Student: Which surface of the target, a single-stranded DNA-binding protein from an Actinomycetota bacterium, does this minibinder cover?

Target: MADNTITLVGNLTRDPELRFTANGRAVASFGIAVGRRYQVNGEWQEQTSYFNVTAWGDLGENAAASLSKGTRIVVTGRLEQREYTTREGDKRTAIDVIADELGPSPRR

Starting binder: DKFDEQYKEMEKLAKESGDKDLEGEMLNFGNQLVKYHVAKKEGSEDSKERAEVLESWLDSVYEKFMKILNQ

Modelled complex:
Amino acid sequence: MADNTITLVGNLTRDPELRFTANGRAVASFGIAVGRRYQVNGEWQEQTSYFNVTAWGDLGENAAASLSKGTRIVVTGRLEQREYTTREGDKRTAIDVIADELGPSPRR
Amino acid sequence: DKFDEQYKEMEKLAKESGDKDLEGEMLNFGNQLVKYHVAKKEGSEDSKERAEVLESWLDSVYEKFMKILNQ
């Protein structure tokens, strides 16, 4: 089965939170805010989309050591979707970006 | 589940406030909560380890949410 790919450019919404599994694998979590500008009746508007990013291993440790809330980055990776049905029958989904590479965005 | 109750509380408070930071933390919590339930259902040793990490993140997010709310 082929893996998907995604590239996002945006700013961290929070400092990376680093954890280690019982087996000692590093994993870091943070959010990325991705902005989009468009016009409505000649006036510029902005829409922000938010994605969760998970970084495993050395990438996760390096992200936690070097990145902070507000840092502008480029993320490459893949999307994973998980879903869960509540006891009331409500379906909830989570979309996560599993990072392959993280880099500073020189545009800012 | 106690995290499910926390999430419902956060949804209500974030919507009532209109605060973008509260909404962001609520969305982060909801995302981690789905992953938590999936990991708990899988039941393998790897899934148990992931669930423990996710519990730690859920607790951290809830505490951060409440700090922002009480500012």

Tutor: It covers a face of strands and adjoining loops, mainly through its second and third helices. The structures and binding effects here may be plausible, but all are computed, not measured.

Student: Binder Asn28, in helix 2, hydrogen-bonds to target Arg14. Does N28F damage binding?

Tutor: It doesn't; predicted binding improves greatly. Phenylalanine lies against target Arg14, Ser29, Phe30 and Asn52, and binder Glu25 gains a salt bridge to Arg14. The ring probably covers surface that asparagine cannot. This becomes the parent sequence.

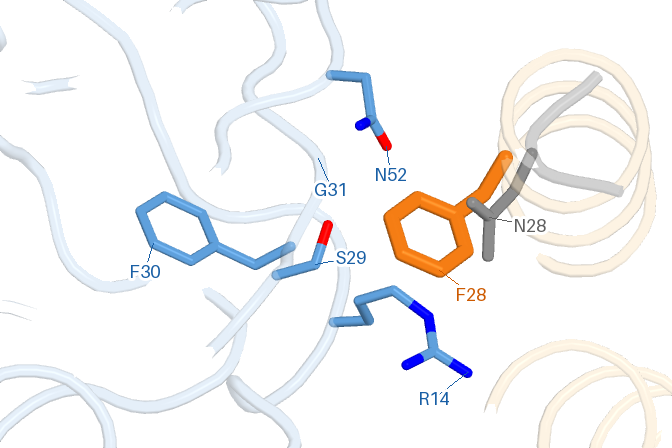
N28F by target Arg14, Ser29, Phe30 and Asn52, with the old side chain gray, the new orange and target residues blue. Only one of the repeated predictions is pictured each time, with dashes for its possible hydrogen bonds; the discussion ignores those that don't recur across predictions.

Student: Binder Glu49, in helix 3, touches target Ala22 and hydrogen-bonds to Asn23. True or false: E49K strengthens binding.

Tutor: False; modelled binding weakens. Lysine keeps only Ala22, so the lost hydrogen bond may matter. The parent stays.

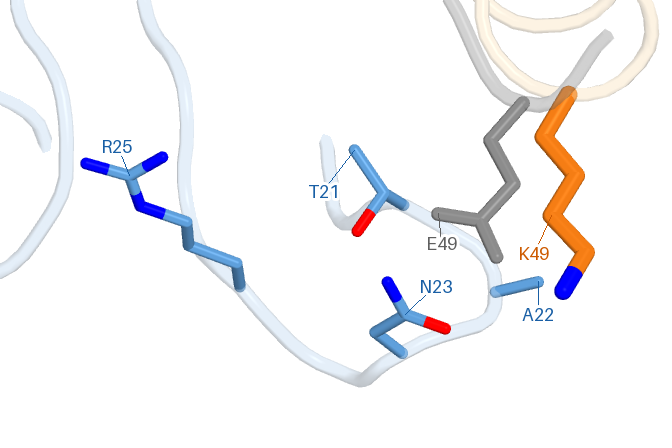
E49K by target Ala22 and Asn23.

Student: Binder His37 touches target Tyr84, binder Arg50 sits near target Arg82, and binder Trp57 spans target Glu17, Arg19 and Val27 through Ser29. Does H37E/R50Y/W57I weaken the interaction?

Tutor: Yes, sharply, in the prediction. Glutamate keeps Tyr84, but tyrosine only grazes Arg82 and isoleucine only grazes target Arg14. Losing tryptophan's broad coverage may hurt, though no mutation is isolated. None is kept.

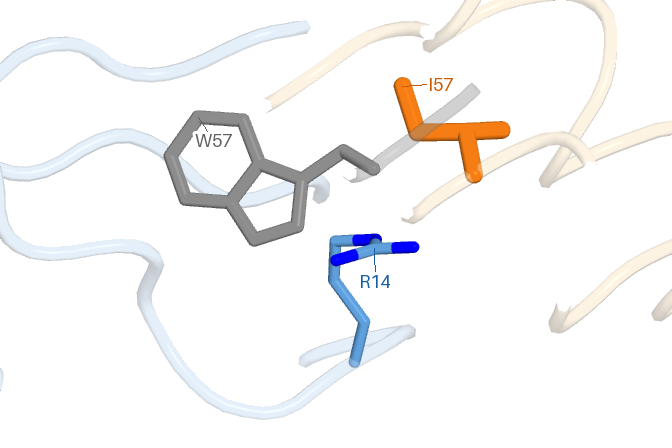
W57I by target Arg14, with the old binder laid onto the new pose.

Student: Binder Leu33 just brushes target Arg92. Judge L33K: does binding drop?

Tutor: Yes, it is predicted to drop steeply, so leucine stays. Lysine hydrogen-bonds to target Tyr84, but binder Val34 loses target Arg82 and Glu83. The charge may unsettle neighboring packing.

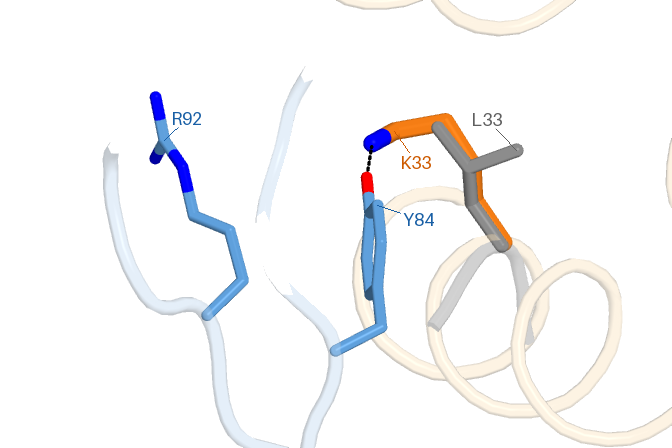
L33K by target Tyr84 and Arg92.

Student: Binder Asp21 pairs with target Lys69, and binder Lys64 is near target Arg14. Binder Asn31 touches target Asn52 and Ala94 and hydrogen-bonds to Ile95's backbone. Assess whether D21W/N31F/K64I damages binding.

Tutor: It does; predicted binding suffers badly, with no reliable placement of the binder. Losing a salt bridge and a hydrogen bond could contribute. The parent stands.

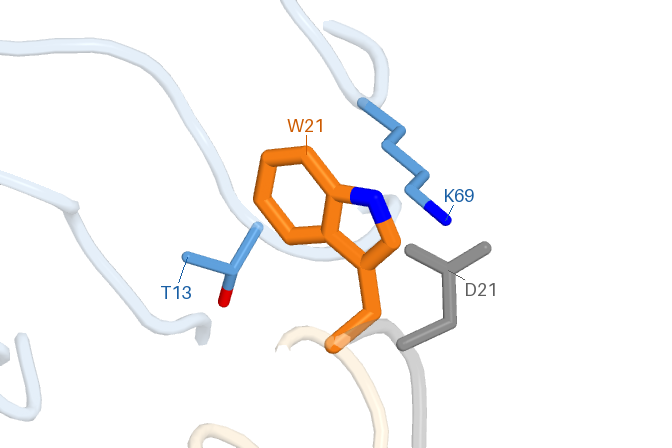
D21W by target Thr13 and Lys69, with the variant laid onto the earlier pose.

Student: Binder Gln32 hydrogen-bonds to target Ser29. True or false: Q32G strengthens binding.

Tutor: False; computed binding is far weaker, and the mutation is dropped. Glycine makes no lasting contact, and its flexibility may loosen helix 2.

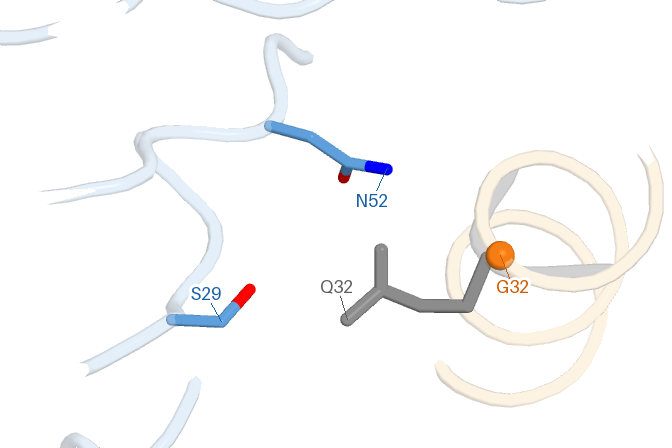
Q32G by target Ser29 and Asn52.

Student: Binder Leu27 rests on target Tyr50, binder Glu49 bonds to target Asn23, and binder Ser56 bonds to target Arg19. Does L27I/E49D/S56V weaken the interaction?

Tutor: Yes, the model weakens it greatly. Isoleucine loses Tyr50, the shorter aspartate keeps only target Ala22, and valine touches Arg19 but cannot hydrogen-bond. Any of these could be responsible, and the parent is unchanged.

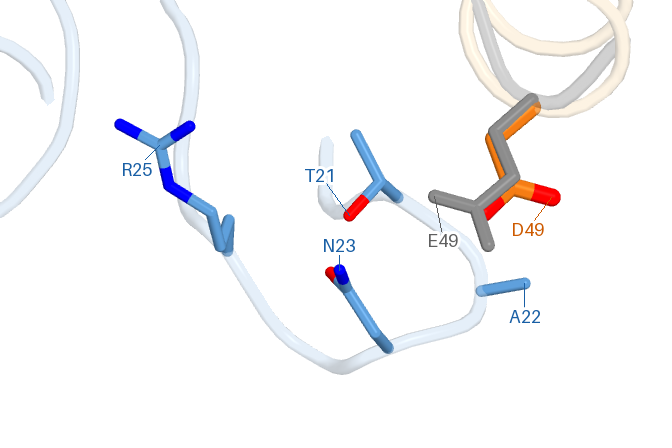
E49D by target Ala22 and Asn23.

Student: Binder Gly24 has no stable contact, binder Lys35 pairs with target Asp96, and binder His37 touches target Tyr84. Judge G24F/K35F/H37E: does binding drop?

Tutor: No, predicted binding climbs. Binder Phe24 reaches target Thr13, and binder Phe35 spreads over target Glu80, Arg82, Ala94, Ile95 and Asp96. Glutamate keeps Tyr84. Added packing plausibly outweighs the lost salt bridge, though the credit cannot be divided. All three join the parent sequence.

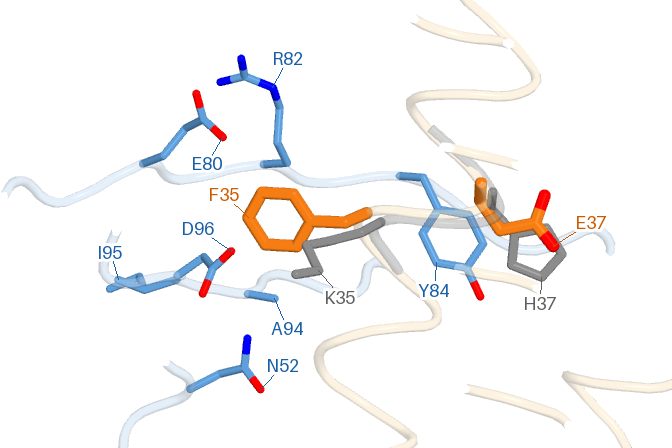
K35F/H37E by target Glu80, Arg82, Tyr84, Ala94, Ile95 and Asp96.

Student: Binder Asp4, in helix 1, bonds to target Tyr84 and Arg92, which binder Leu33 skims. Binder Asn31 still bonds to target Ile95. Assess whether D4W/N31F/L33W damages binding.

Tutor: It does; modelled binding suffers severely, and no dependable arrangement emerges. Three bulky rings may crowd the interface while removing polar bonds. None carries forward.

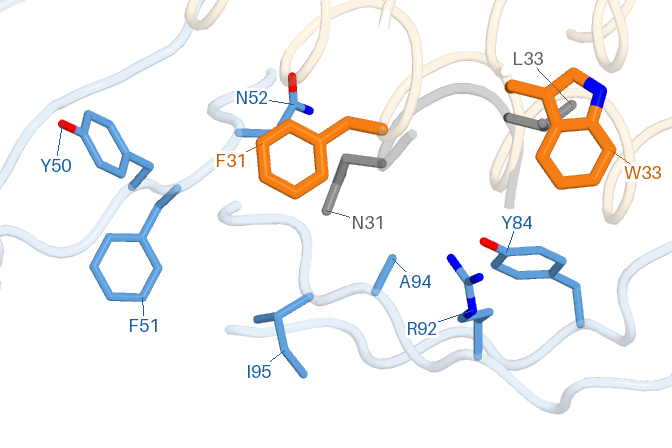
N31F/L33W by target Asn52, Tyr84, Arg92 and Ile95.

Student: Binder Glu25 pairs with target Arg14, binder Gln32 bonds to target Ser29, and binder Phe35 covers the patch around target Ala94. True or false: E25K/Q32N/F35L strengthens binding.

Tutor: False; expected binding is much weaker. Lysine gives up the salt bridge and approaches target Lys69, asparagine bonds to target Asn52, and leucine keeps only target Arg82 and Asp96. Repulsion and thinner packing are likely costs. The parent stays.

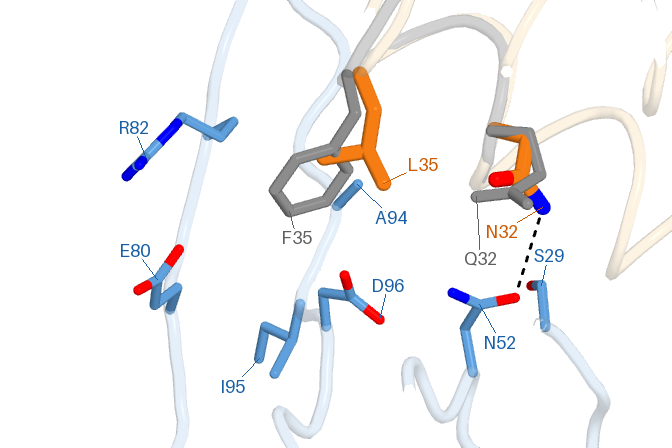
Q32N/F35L by target Ser29, Asn52, Arg82 and Asp96.

Student: Binder Arg50 now pairs with target Glu80, binder Gln32 bonds to target Ser29, and binder Trp57 spans target Glu17, Arg19 and Val27 through Ser29. Does Q32N/R50Y/W57I weaken the interaction?

Tutor: No, it is predicted to tighten, giving a new parent sequence. Asparagine grazes target Ser29 and Asn52, tyrosine meets target Trp56, and isoleucine rests on Glu17 and Arg19. Binder Phe28 also reaches Glu17. Each mutation appeared in a losing step, so context seems to matter; the contacts don't fully explain the reversal.

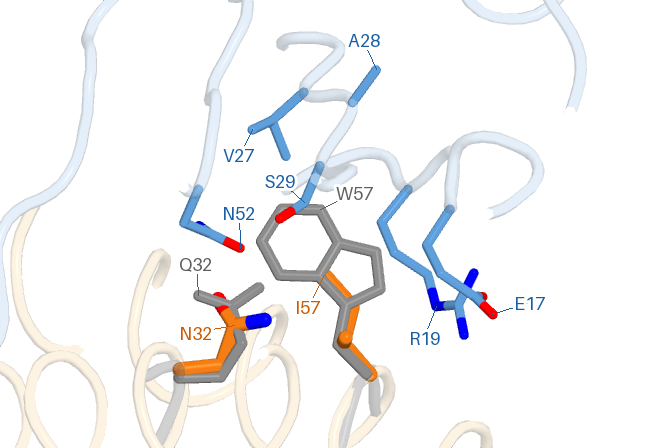
Q32N/W57I by target Glu17, Arg19, Ser29 and Asn52.

Student: Binder Asp1 lightly touches target Arg87. Judge D1S: does binding drop?

Tutor: No, it holds steady in the model. Serine has no persistent contact, suggesting this terminus contributes little. The parent keeps aspartate.

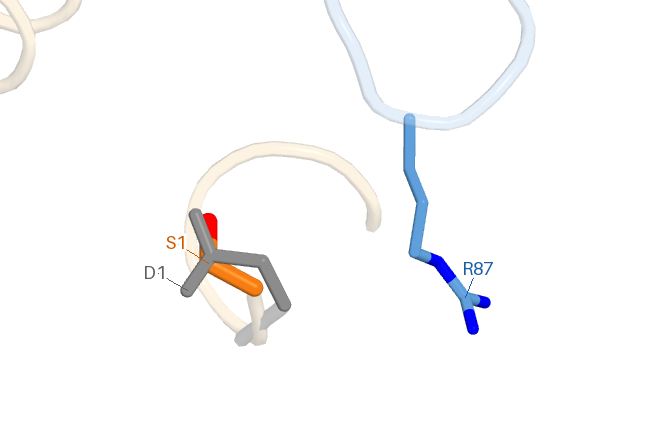
D1S by target Arg87.

Student: Binder Phe24 lies on target Thr13 and Thr48. Assess whether F24L damages binding.

Tutor: It doesn't; predicted binding is stable. Leucine touches target Thr13 and Tyr50, while binder Leu27 and Phe28 lose that tyrosine. A ring seems optional here, but the parent retains it.

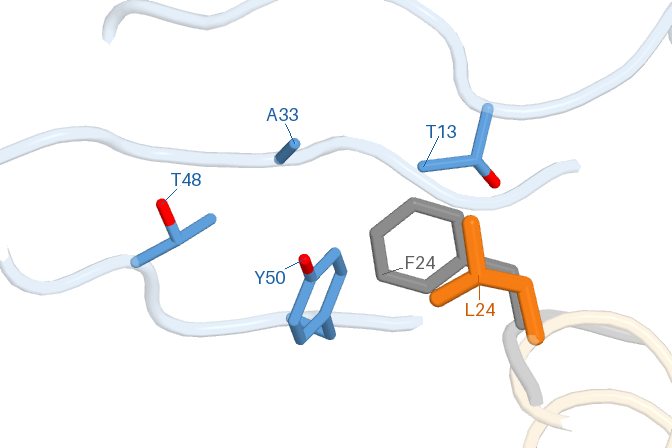
F24L by target Thr13, Thr48 and Tyr50.

Student: Binder Phe28 covers the patch around target Phe30. Binder Val34 nestles against target Arg82 through Tyr84 and Arg92 through Ala94, and binder Val38 touches Arg82. True or false: F28V/V34Q/V38N strengthens binding.

Tutor: False; predicted binding falls drastically, leaving the binder's position uncertain. Shrinking the ring and making both valines polar probably strips away central packing. All are discarded.

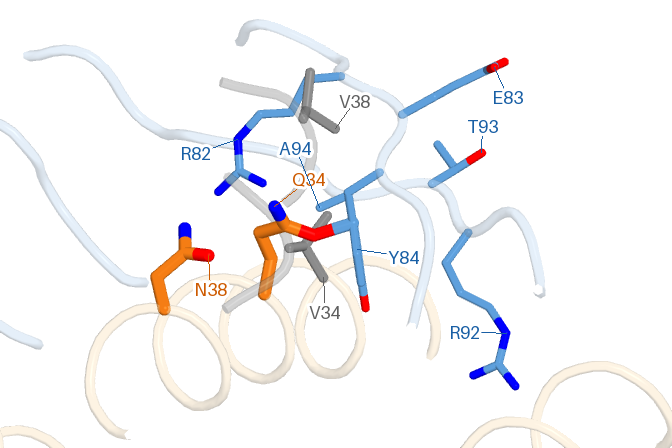
V34Q/V38N by target Arg82, Tyr84, Arg92 and Ala94.

Student: Binder Phe24 touches target Thr13 and Thr48, binder Phe28 reaches from target Arg14 to Asn52, and binder Asn31 touches target Asn52 and Ala94. Does F24M/F28H/N31F weaken the interaction?

Tutor: Yes, the computed interaction weakens. Methionine touches target Thr13 and Tyr50. Histidine hydrogen-bonds to target Ser29 and Asn52 but loses Glu17 and Tyr50, and binder Phe31 trades Ala94 for target Phe51. The new bonds may not repay the lost packing. The parent remains.

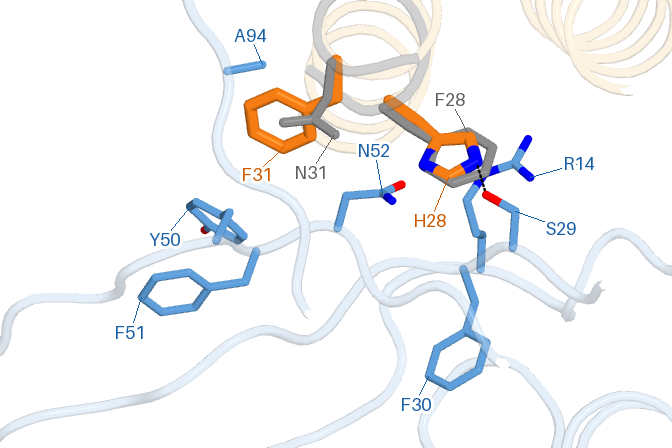
F28H/N31F by target Ser29, Phe30, Phe51 and Asn52.

Student: Binder Asn32 grazes target Ser29 and Asn52. Judge N32S: does binding drop?

Tutor: No, predicted binding holds, and the parent keeps asparagine. Serine hydrogen-bonds to Asn52. The Ser29 bond thus seems dispensable in this parent, hinting that glycine's earlier problem was flexibility.

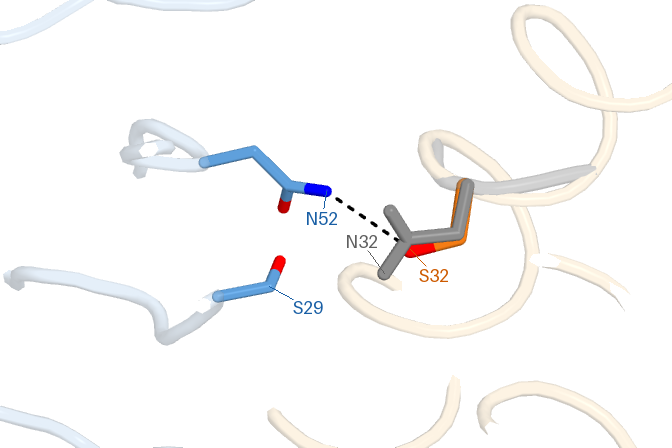
N32S by target Ser29 and Asn52.

Student: Binder Phe35 covers target Glu80, Arg82 and Ala94 through Asp96, binder Glu37 touches target Tyr84, and binder Tyr50 meets target Trp56. Assess whether F35L/E37Y/Y50R damages binding.

Tutor: It does; modelled binding suffers. Leucine keeps only Arg82, tyrosine still touches Tyr84, and arginine scarcely reaches Trp56. Reduced aromatic packing is a plausible cause, so these are left out.

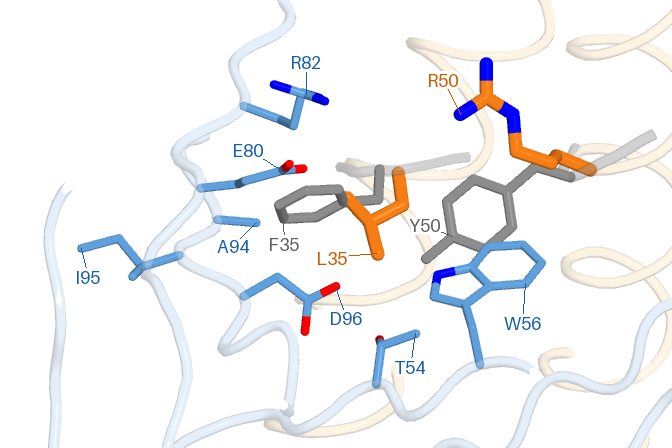
F35L/Y50R by target Trp56, Glu80, Arg82 and Asp96.

Student: Which design is best overall?

Tutor: The one carrying G24F/N28F/Q32N/K35F/H37E/R50Y/W57I. It is predicted to bind far better than the start, with a confidently modelled interface.

Final binder: DKFDEQYKEMEKLAKESGDKDLEFEMLFFGNNLVFYEVAKKEGSEDSKEYAEVLESILDSVYEKFMKILNQ

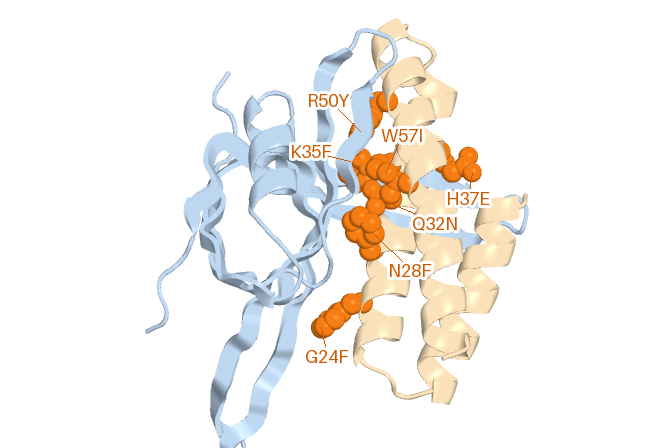
The final complex, with the target pale blue, the binder pale orange and side chains that differ from the start as orange spheres.

Student: What does this target want from a binder?

Tutor: The predictions favor nonpolar packing along binder helix 2: phenylalanine at 28 over target Ser29, Phe30 and Asn52, and valine at 34 and phenylalanine at 35 around target Arg82 and Ala94. Of these, only position 28 is tested alone. Binder position 24 accepts phenylalanine or leucine, and 32 asparagine or serine.

Around that core, the favored design pairs binder Asp4, Asp21 and Glu25 with target Arg92, Lys69 and Arg14. In helix 3, binder Glu49 and Ser56 hydrogen-bond to target Asn23 and Arg19, while binder Tyr50 and Ile57 add packing that seems to suit only some contexts.

The predictions disfavor glycine at binder position 32 and lysine at 33 or 49. Phenylalanine at 31 and leucine at 35 also look best avoided, although both appear only alongside other mutations.